How can an antibody hold a patch that mixes positive charge, greasy side chains and exposed backbone? Arginines need polar partners, leucines and valines need cover, and backbone groups need well-aligned hydrogen bonds. That was the problem posed by this site on a LuxR C-terminal-related transcriptional regulator from Streptomyces. All structures and binding effects described here were computed, and none was measured.

The target: MTTCLVWVAGTLVRIAGDVGDLRSAGALVGEAAAVLALVPPQPGRTAPPAPQPLTQCQLIVLHQLQQEVPLREIADGLYVSVNTVKSHVRAVYRKLGVSSRAEAVRRARVLGLV

The starting antibody Fv: VH: QVQLQQSGPELVRPGASVKMSCKASGYTFTDYGMHWVKQRPGQALEWIGMIDPETGKTTLNQKFRGKATLNVDKSSNTAYMQLSSLTSEDSAVYYCARAKNGAFYWGQGTTLTVSS VL: DIQMTQSPASLSASVGETVTITCRASENIDFYLTWYQQKQGKSPQLLVYNADNLAEGVPSRFSGSGSGTQFSLKINSLQPEDFGGYFCQHLDGYTATFGGGTKLEVK

Numbering runs sequentially along each chain, without an antibody numbering scheme. At the start, the heavy-chain loops met the target's R106, R109 and V110 on a helix and its tail, G112 to V114. The light chain touched the target from L54 to L59, and at R107 and L111. Each mutant was built on the best design so far, called the reference, and compared with it.

## Mutant 1: heavy-chain 32

The first mutation was Y to T at heavy-chain position 32, in CDR-H1, where the tyrosine lay against the target's R109. It likely disfavored complex formation and was dropped.

Threonine still touched R109, but the pose shifted. Heavy-chain D31 lost its salt bridge to R109, and heavy-chain N101 lost its hydrogen bond to the target's H63 while gaining contact with V114. The ring may have steadied the arginine for its acidic partner.

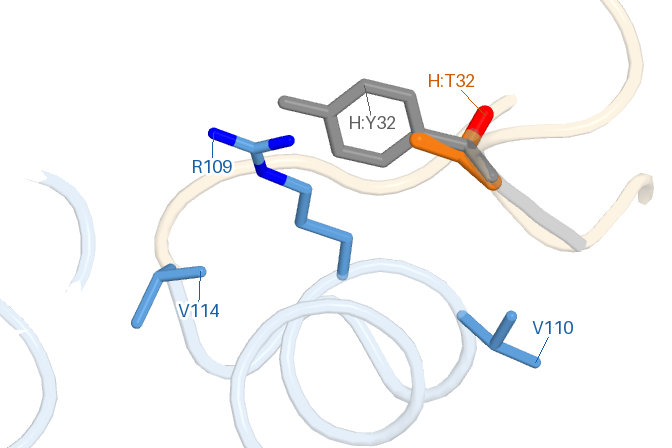
Heavy-chain Y to T at position 32 near R109, V110 and V114, with the old side chain gray, the new one orange and target residues blue. These views use one predicted model apiece and draw its polar contacts as dashes; a bond that most other predictions lack is treated as absent in the text.

## Mutant 2: heavy-chain 55, light-chain 93

This mutant combined T to Y at heavy-chain position 55 with G to S at light-chain position 93. The old residues grazed the target's R106 and L111, respectively. We'd expect binding on par with the reference's, and neither mutation was kept.

In a shifted pose, the tyrosine rested on R106, and the backbone of heavy-chain T30 hydrogen-bonded to that arginine. The serine only brushed L111. Extra contacts brought no evident gain.

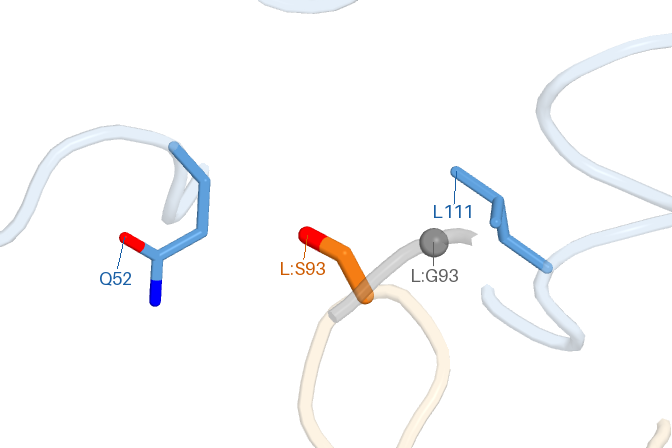
Light-chain G to S at position 93, with the target's Q52 and L111.

## Mutant 3: heavy-chain 52 and 99

Next came D to Y at heavy-chain position 52 and A to S at heavy-chain position 99. The aspartate formed a salt bridge with the target's R106 and leaned on V110, while the alanine skimmed R109 and G112. With these mutations, predicted affinity fell sharply, and the reference stayed.

No reliable binding pose emerged. A bulky, neutral ring may have fitted poorly in the small acid's place, though the serine could share the blame.

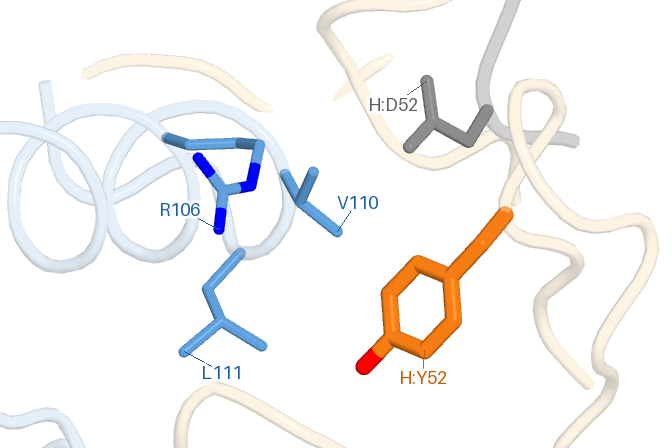
Heavy-chain D to Y at position 52, with the target's R106, V110 and L111.

## Mutant 4: heavy-chain 32, light-chain 91

Here Y to D at heavy-chain position 32 replaced the ring on the target's R109. L to I at light-chain position 91 changed a residue in faint contact with L111 and G112. Set against the reference, this mutant was a weaker predicted binder and was discarded.

Its pose was too uncertain to read. An acid beside an arginine sounds attractive, but losing the ring's broad surface may have mattered more. The isoleucine's part was unresolved.

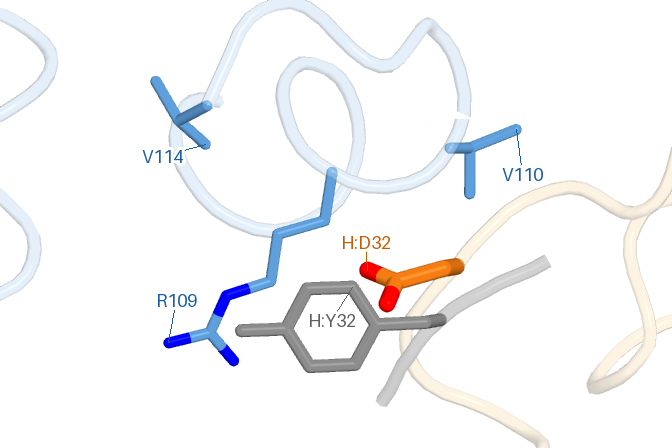
Heavy-chain Y to D at position 32, with the target's R109, V110 and V114.

## Mutant 5: heavy-chain 33, light-chain 52

Consider G to Y at heavy-chain position 33, paired with D to E at light-chain position 52. The glycine made a backbone hydrogen bond with the target's V110, and the aspartate had no lasting target contact. The pair hurt predicted binding badly and was left behind.

The complex could not be placed with confidence. Glycine lets backbones approach closely, so crowding by the tyrosine was the likelier cause, although it was never tested alone.

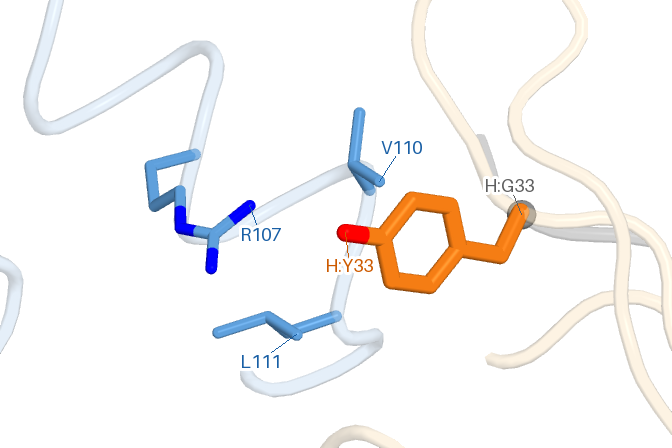
Heavy-chain G to Y at position 33, laid onto the reference's pose, with the target's R107, V110 and L111.

## Mutant 6: heavy-chain 99

A to R at heavy-chain position 99, in CDR-H3, lengthened a side chain that had just reached the target's R109 and G112. What it produced was essentially unaltered predicted binding, so alanine stayed.

The pose moved, and the arginine hydrogen-bonded to the backbone of the target's L111 and pressed against L111 and G112. The cost of immobilizing a long, charged side chain may have cancelled the benefit.

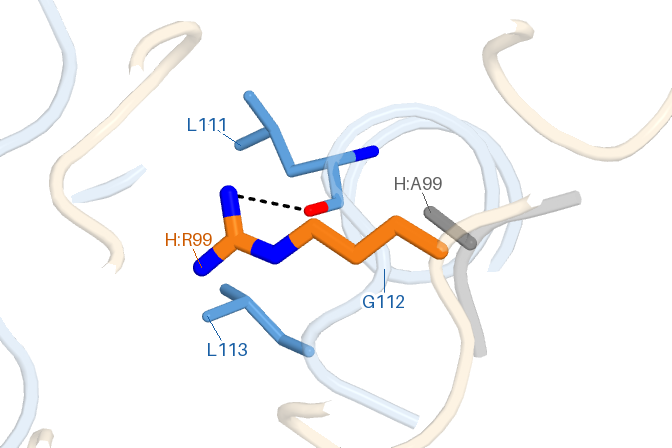
Heavy-chain A to R at position 99, with the target's L111, G112 and L113.

## Mutant 7: heavy-chain 57

K to R at heavy-chain position 57, in CDR-H2, replaced a lysine with no persistent target contact. It likely favored complex formation, and this mutant became the reference.

The arginine kept the positive charge and had no stable target contact either, so the contacts did not explain the gain.

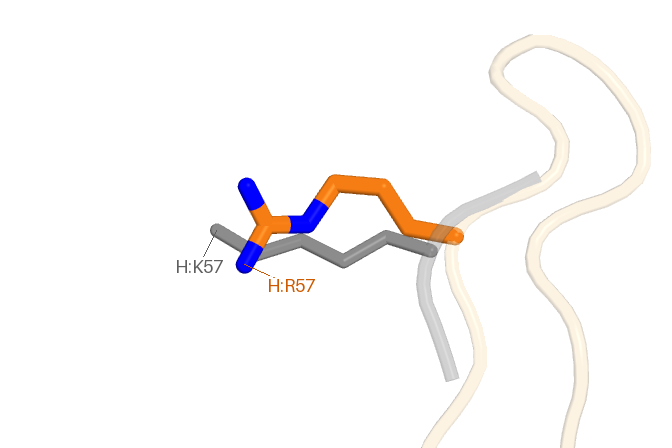
Heavy-chain K to R at position 57, with no target residue close enough to draw.

## Mutant 8: heavy-chain 32 and 102

Y to W at heavy-chain position 32 came with G to N at heavy-chain position 102. The tyrosine lay on the target's R109, and the glycine's backbone bonded to that of G112. We'd expect stronger binding than the reference's, and both mutations were carried forward.

Tryptophan covered R109 and also reached V114. Asparagine kept the backbone bond and added contact with L113. Better coverage of the hydrophobic tail plausibly helped, but neither mutation could be credited alone.

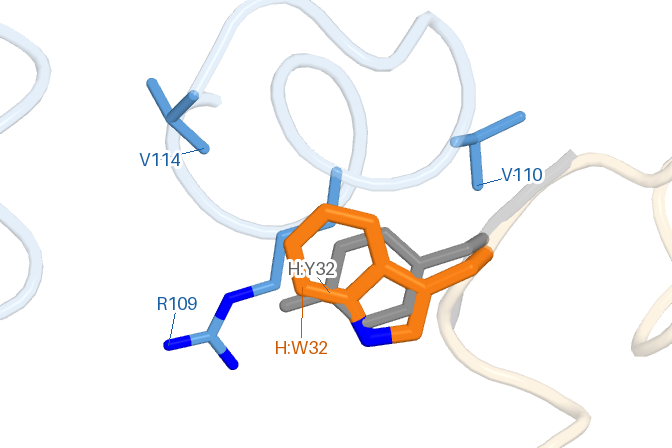
Heavy-chain Y to W at position 32, with the old binder laid onto the new pose, near the target's R109, V110 and V114.

## Mutant 9: heavy-chain 52 and 101

D to S at heavy-chain position 52 replaced the acid that met the target's R106 and V110. N to T at heavy-chain position 101 replaced a residue hydrogen-bonded to H63 and, through its backbone, to G112 and V114. With these mutations, predicted affinity fell, and both were dropped.

Serine lost the salt bridge and scarcely reached V110. Threonine kept the backbone bonds and nestled against V114, but lost H63. Heavy-chain W32 also left V114, and heavy-chain E54 left R106. The shorter reach of either residue could have been responsible.

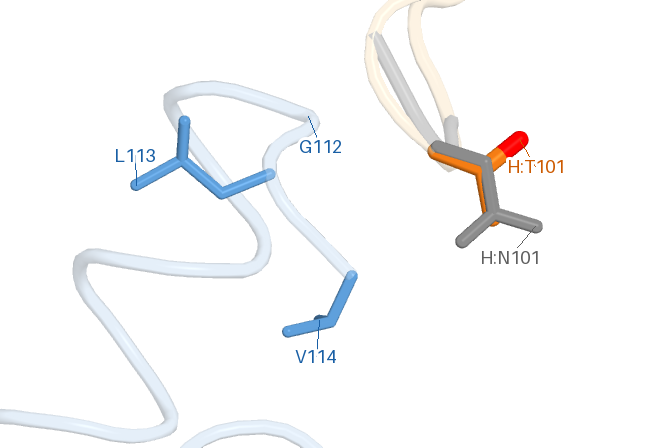
Heavy-chain N to T at position 101, with the old binder laid onto the new pose, near the target's G112, L113 and V114.

## Mutant 10: heavy-chain 31, light-chain 92

This mutant paired D to E at heavy-chain position 31 with D to Q at light-chain position 92. The heavy-chain aspartate had a salt bridge to the target's R109 and a backbone bond to V110. The light-chain one grazed A50 and P51. Set against the reference, the mutant was a stronger predicted binder and took its place.

Glutamate preserved both interactions, while glutamine brushed P53. The longer acid might have met R109 more comfortably, or removing a charge beside a proline-rich loop might have helped. The contacts did not settle it.

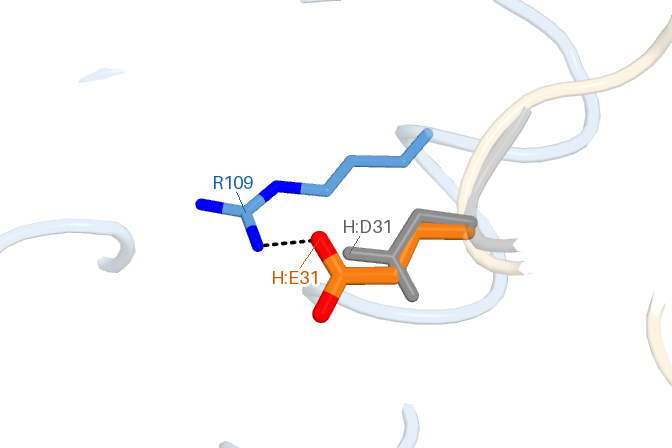
Heavy-chain D to E at position 31, with the target's R109.

## Mutant 11: heavy-chain 52 and 58

Take D to E at heavy-chain position 52, with T to A at heavy-chain position 58. The aspartate engaged the target's R106 and V110, and the threonine lightly touched A47. The pair made little difference to predicted binding and was not kept.

Glutamate stayed on V110 but lost the salt bridge. Alanine skimmed R45, and heavy-chain R57 settled against the target's P48. Either these changes balanced, or the bridge was dispensable.

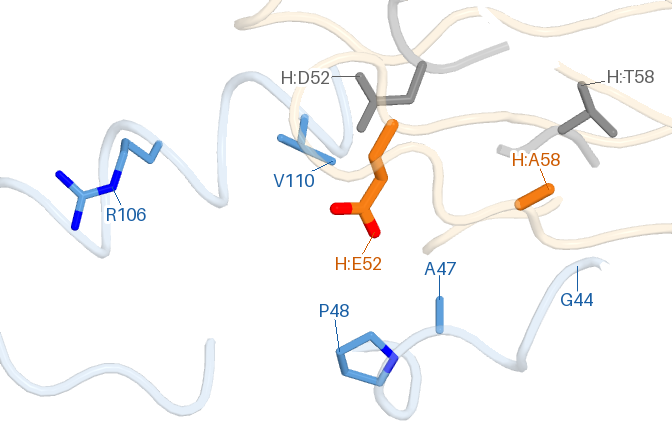
Heavy-chain D to E at position 52 and T to A at position 58, with the target's G44, A47, P48, R106 and V110.

## Mutant 12: heavy-chain 58, light-chain 95

T to A at heavy-chain position 58 returned, now with T to S at light-chain position 95. The first threonine grazed the target's A47, and the second had no regular target contact. What they produced was much the same predicted binding, so the reference stood.

Neither replacement held on to the target, suggesting that both positions were peripheral.

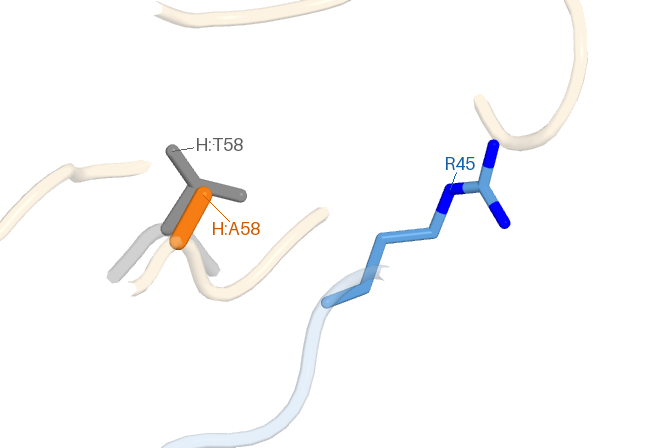
Heavy-chain T to A at position 58, with the target's R45.

## Mutant 13: heavy-chain 100, light-chain 94

K to H at heavy-chain position 100 accompanied Y to L at light-chain position 94. The lysine brushed the target's G112 and V114. The tyrosine, which had bonded to R107 in the starting design, now lay against P48 and L111. The pair likely disfavored complex formation and was set aside.

Histidine gained a hydrogen bond to V114's backbone, while leucine kept L111 but lost P48. Aromatic rings stack well on proline, so that loss may have outweighed the new bond, though the histidine could also have carried a cost.

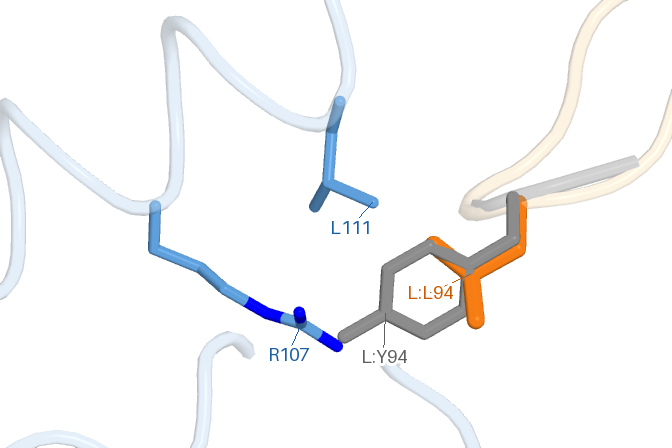
Light-chain Y to L at position 94, with the old binder laid onto the new pose, near the target's R107 and L111.

## Mutant 14: heavy-chain 102

N to Y at heavy-chain position 102 enlarged the residue that bonded to the backbone of the target's G112 and touched L113. We'd expect weaker binding than the reference's, so asparagine stayed.

Tyrosine kept those contacts and reached L59, but the pose shifted. Light-chain Y32 picked up the target's P53, while light-chain F31 lost T55 and light-chain Y94 lost P48. Making room for the ring seemed to unsettle the light chain's grip.

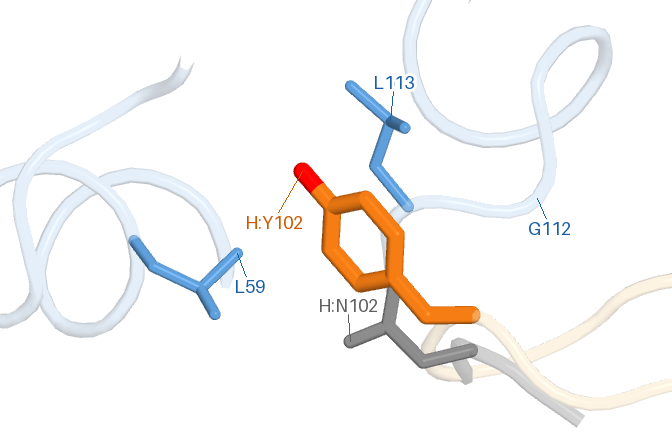
Heavy-chain N to Y at position 102, with the target's L59, G112 and L113.

## Mutant 15: heavy-chain 52

D to E at heavy-chain position 52 was tested alone, again replacing the aspartate that met the target's R106 and V110. With this mutation, predicted affinity stayed about where it was, and the reference was retained.

Glutamate again kept V110 without the salt bridge. That bridge therefore looked dispensable, at least with negative charge and contact with V110 preserved. The serine in mutant 9 had offered no charge and little contact.

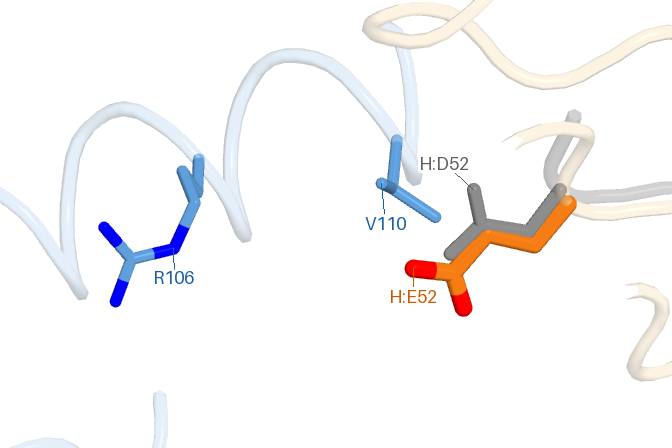
Heavy-chain D to E at position 52, with the target's R106 and V110.

## What this target wants

The best design was mutant 10, predicted to bind far better than the start and modelled with a confident interface. It carried heavy-chain E31, W32, R57 and N102, plus light-chain Q92. In this complex, R57 rested on the target's T46.

The final antibody: VH: QVQLQQSGPELVRPGASVKMSCKASGYTFTEWGMHWVKQRPGQALEWIGMIDPETGRTTLNQKFRGKATLNVDKSSNTAYMQLSSLTSEDSAVYYCARAKNNAFYWGQGTTLTVSS VL: DIQMTQSPASLSASVGETVTITCRASENIDFYLTWYQQKQGKSPQLLVYNADNLAEGVPSRFSGSGSGTQFSLKINSLQPEDFGGYFCQHLQGYTATFGGGTKLEVK

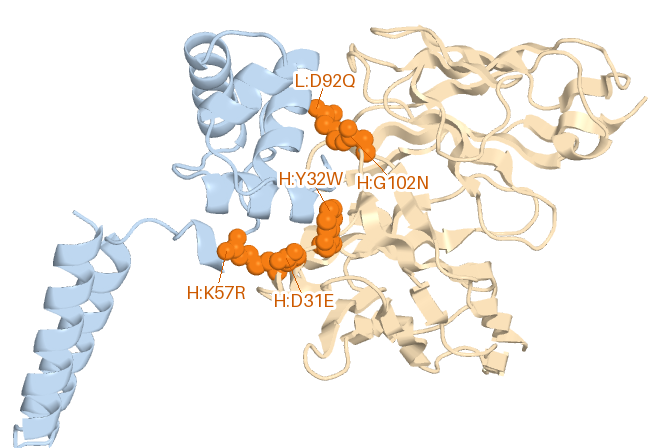
The whole final complex, with the target pale blue, the binder pale orange and side chains that differ from the start as orange spheres.

The predictions favored close backbone pairing with the target's V110, G112 and V114, supported by well-fitted side chains. On the heavy chain, that meant an acid at 31 and a large aromatic at 32 for R109, glycine at 33, and either acid at 52 beside R106 and V110. Asparagines suited 101 and 102, reaching H63 and L113, and arginine was preferred to lysine at 57 for unclear reasons. On the light chain, the favored designs kept aromatics: F31 against the target's T55, Q56 and L59, Y32 bonded to L54's backbone, and Y94 over P48 and L111.

The predictions argued against small residues at heavy-chain 32 and tyrosine at heavy-chain 102. Less certainly, because these mutations came in pairs, they disfavored bulk at heavy-chain 33, neutral residues at heavy-chain 52, threonine at heavy-chain 101 and loss of the ring at light-chain 94. New contacts that came with a shifted pose brought no predicted gain.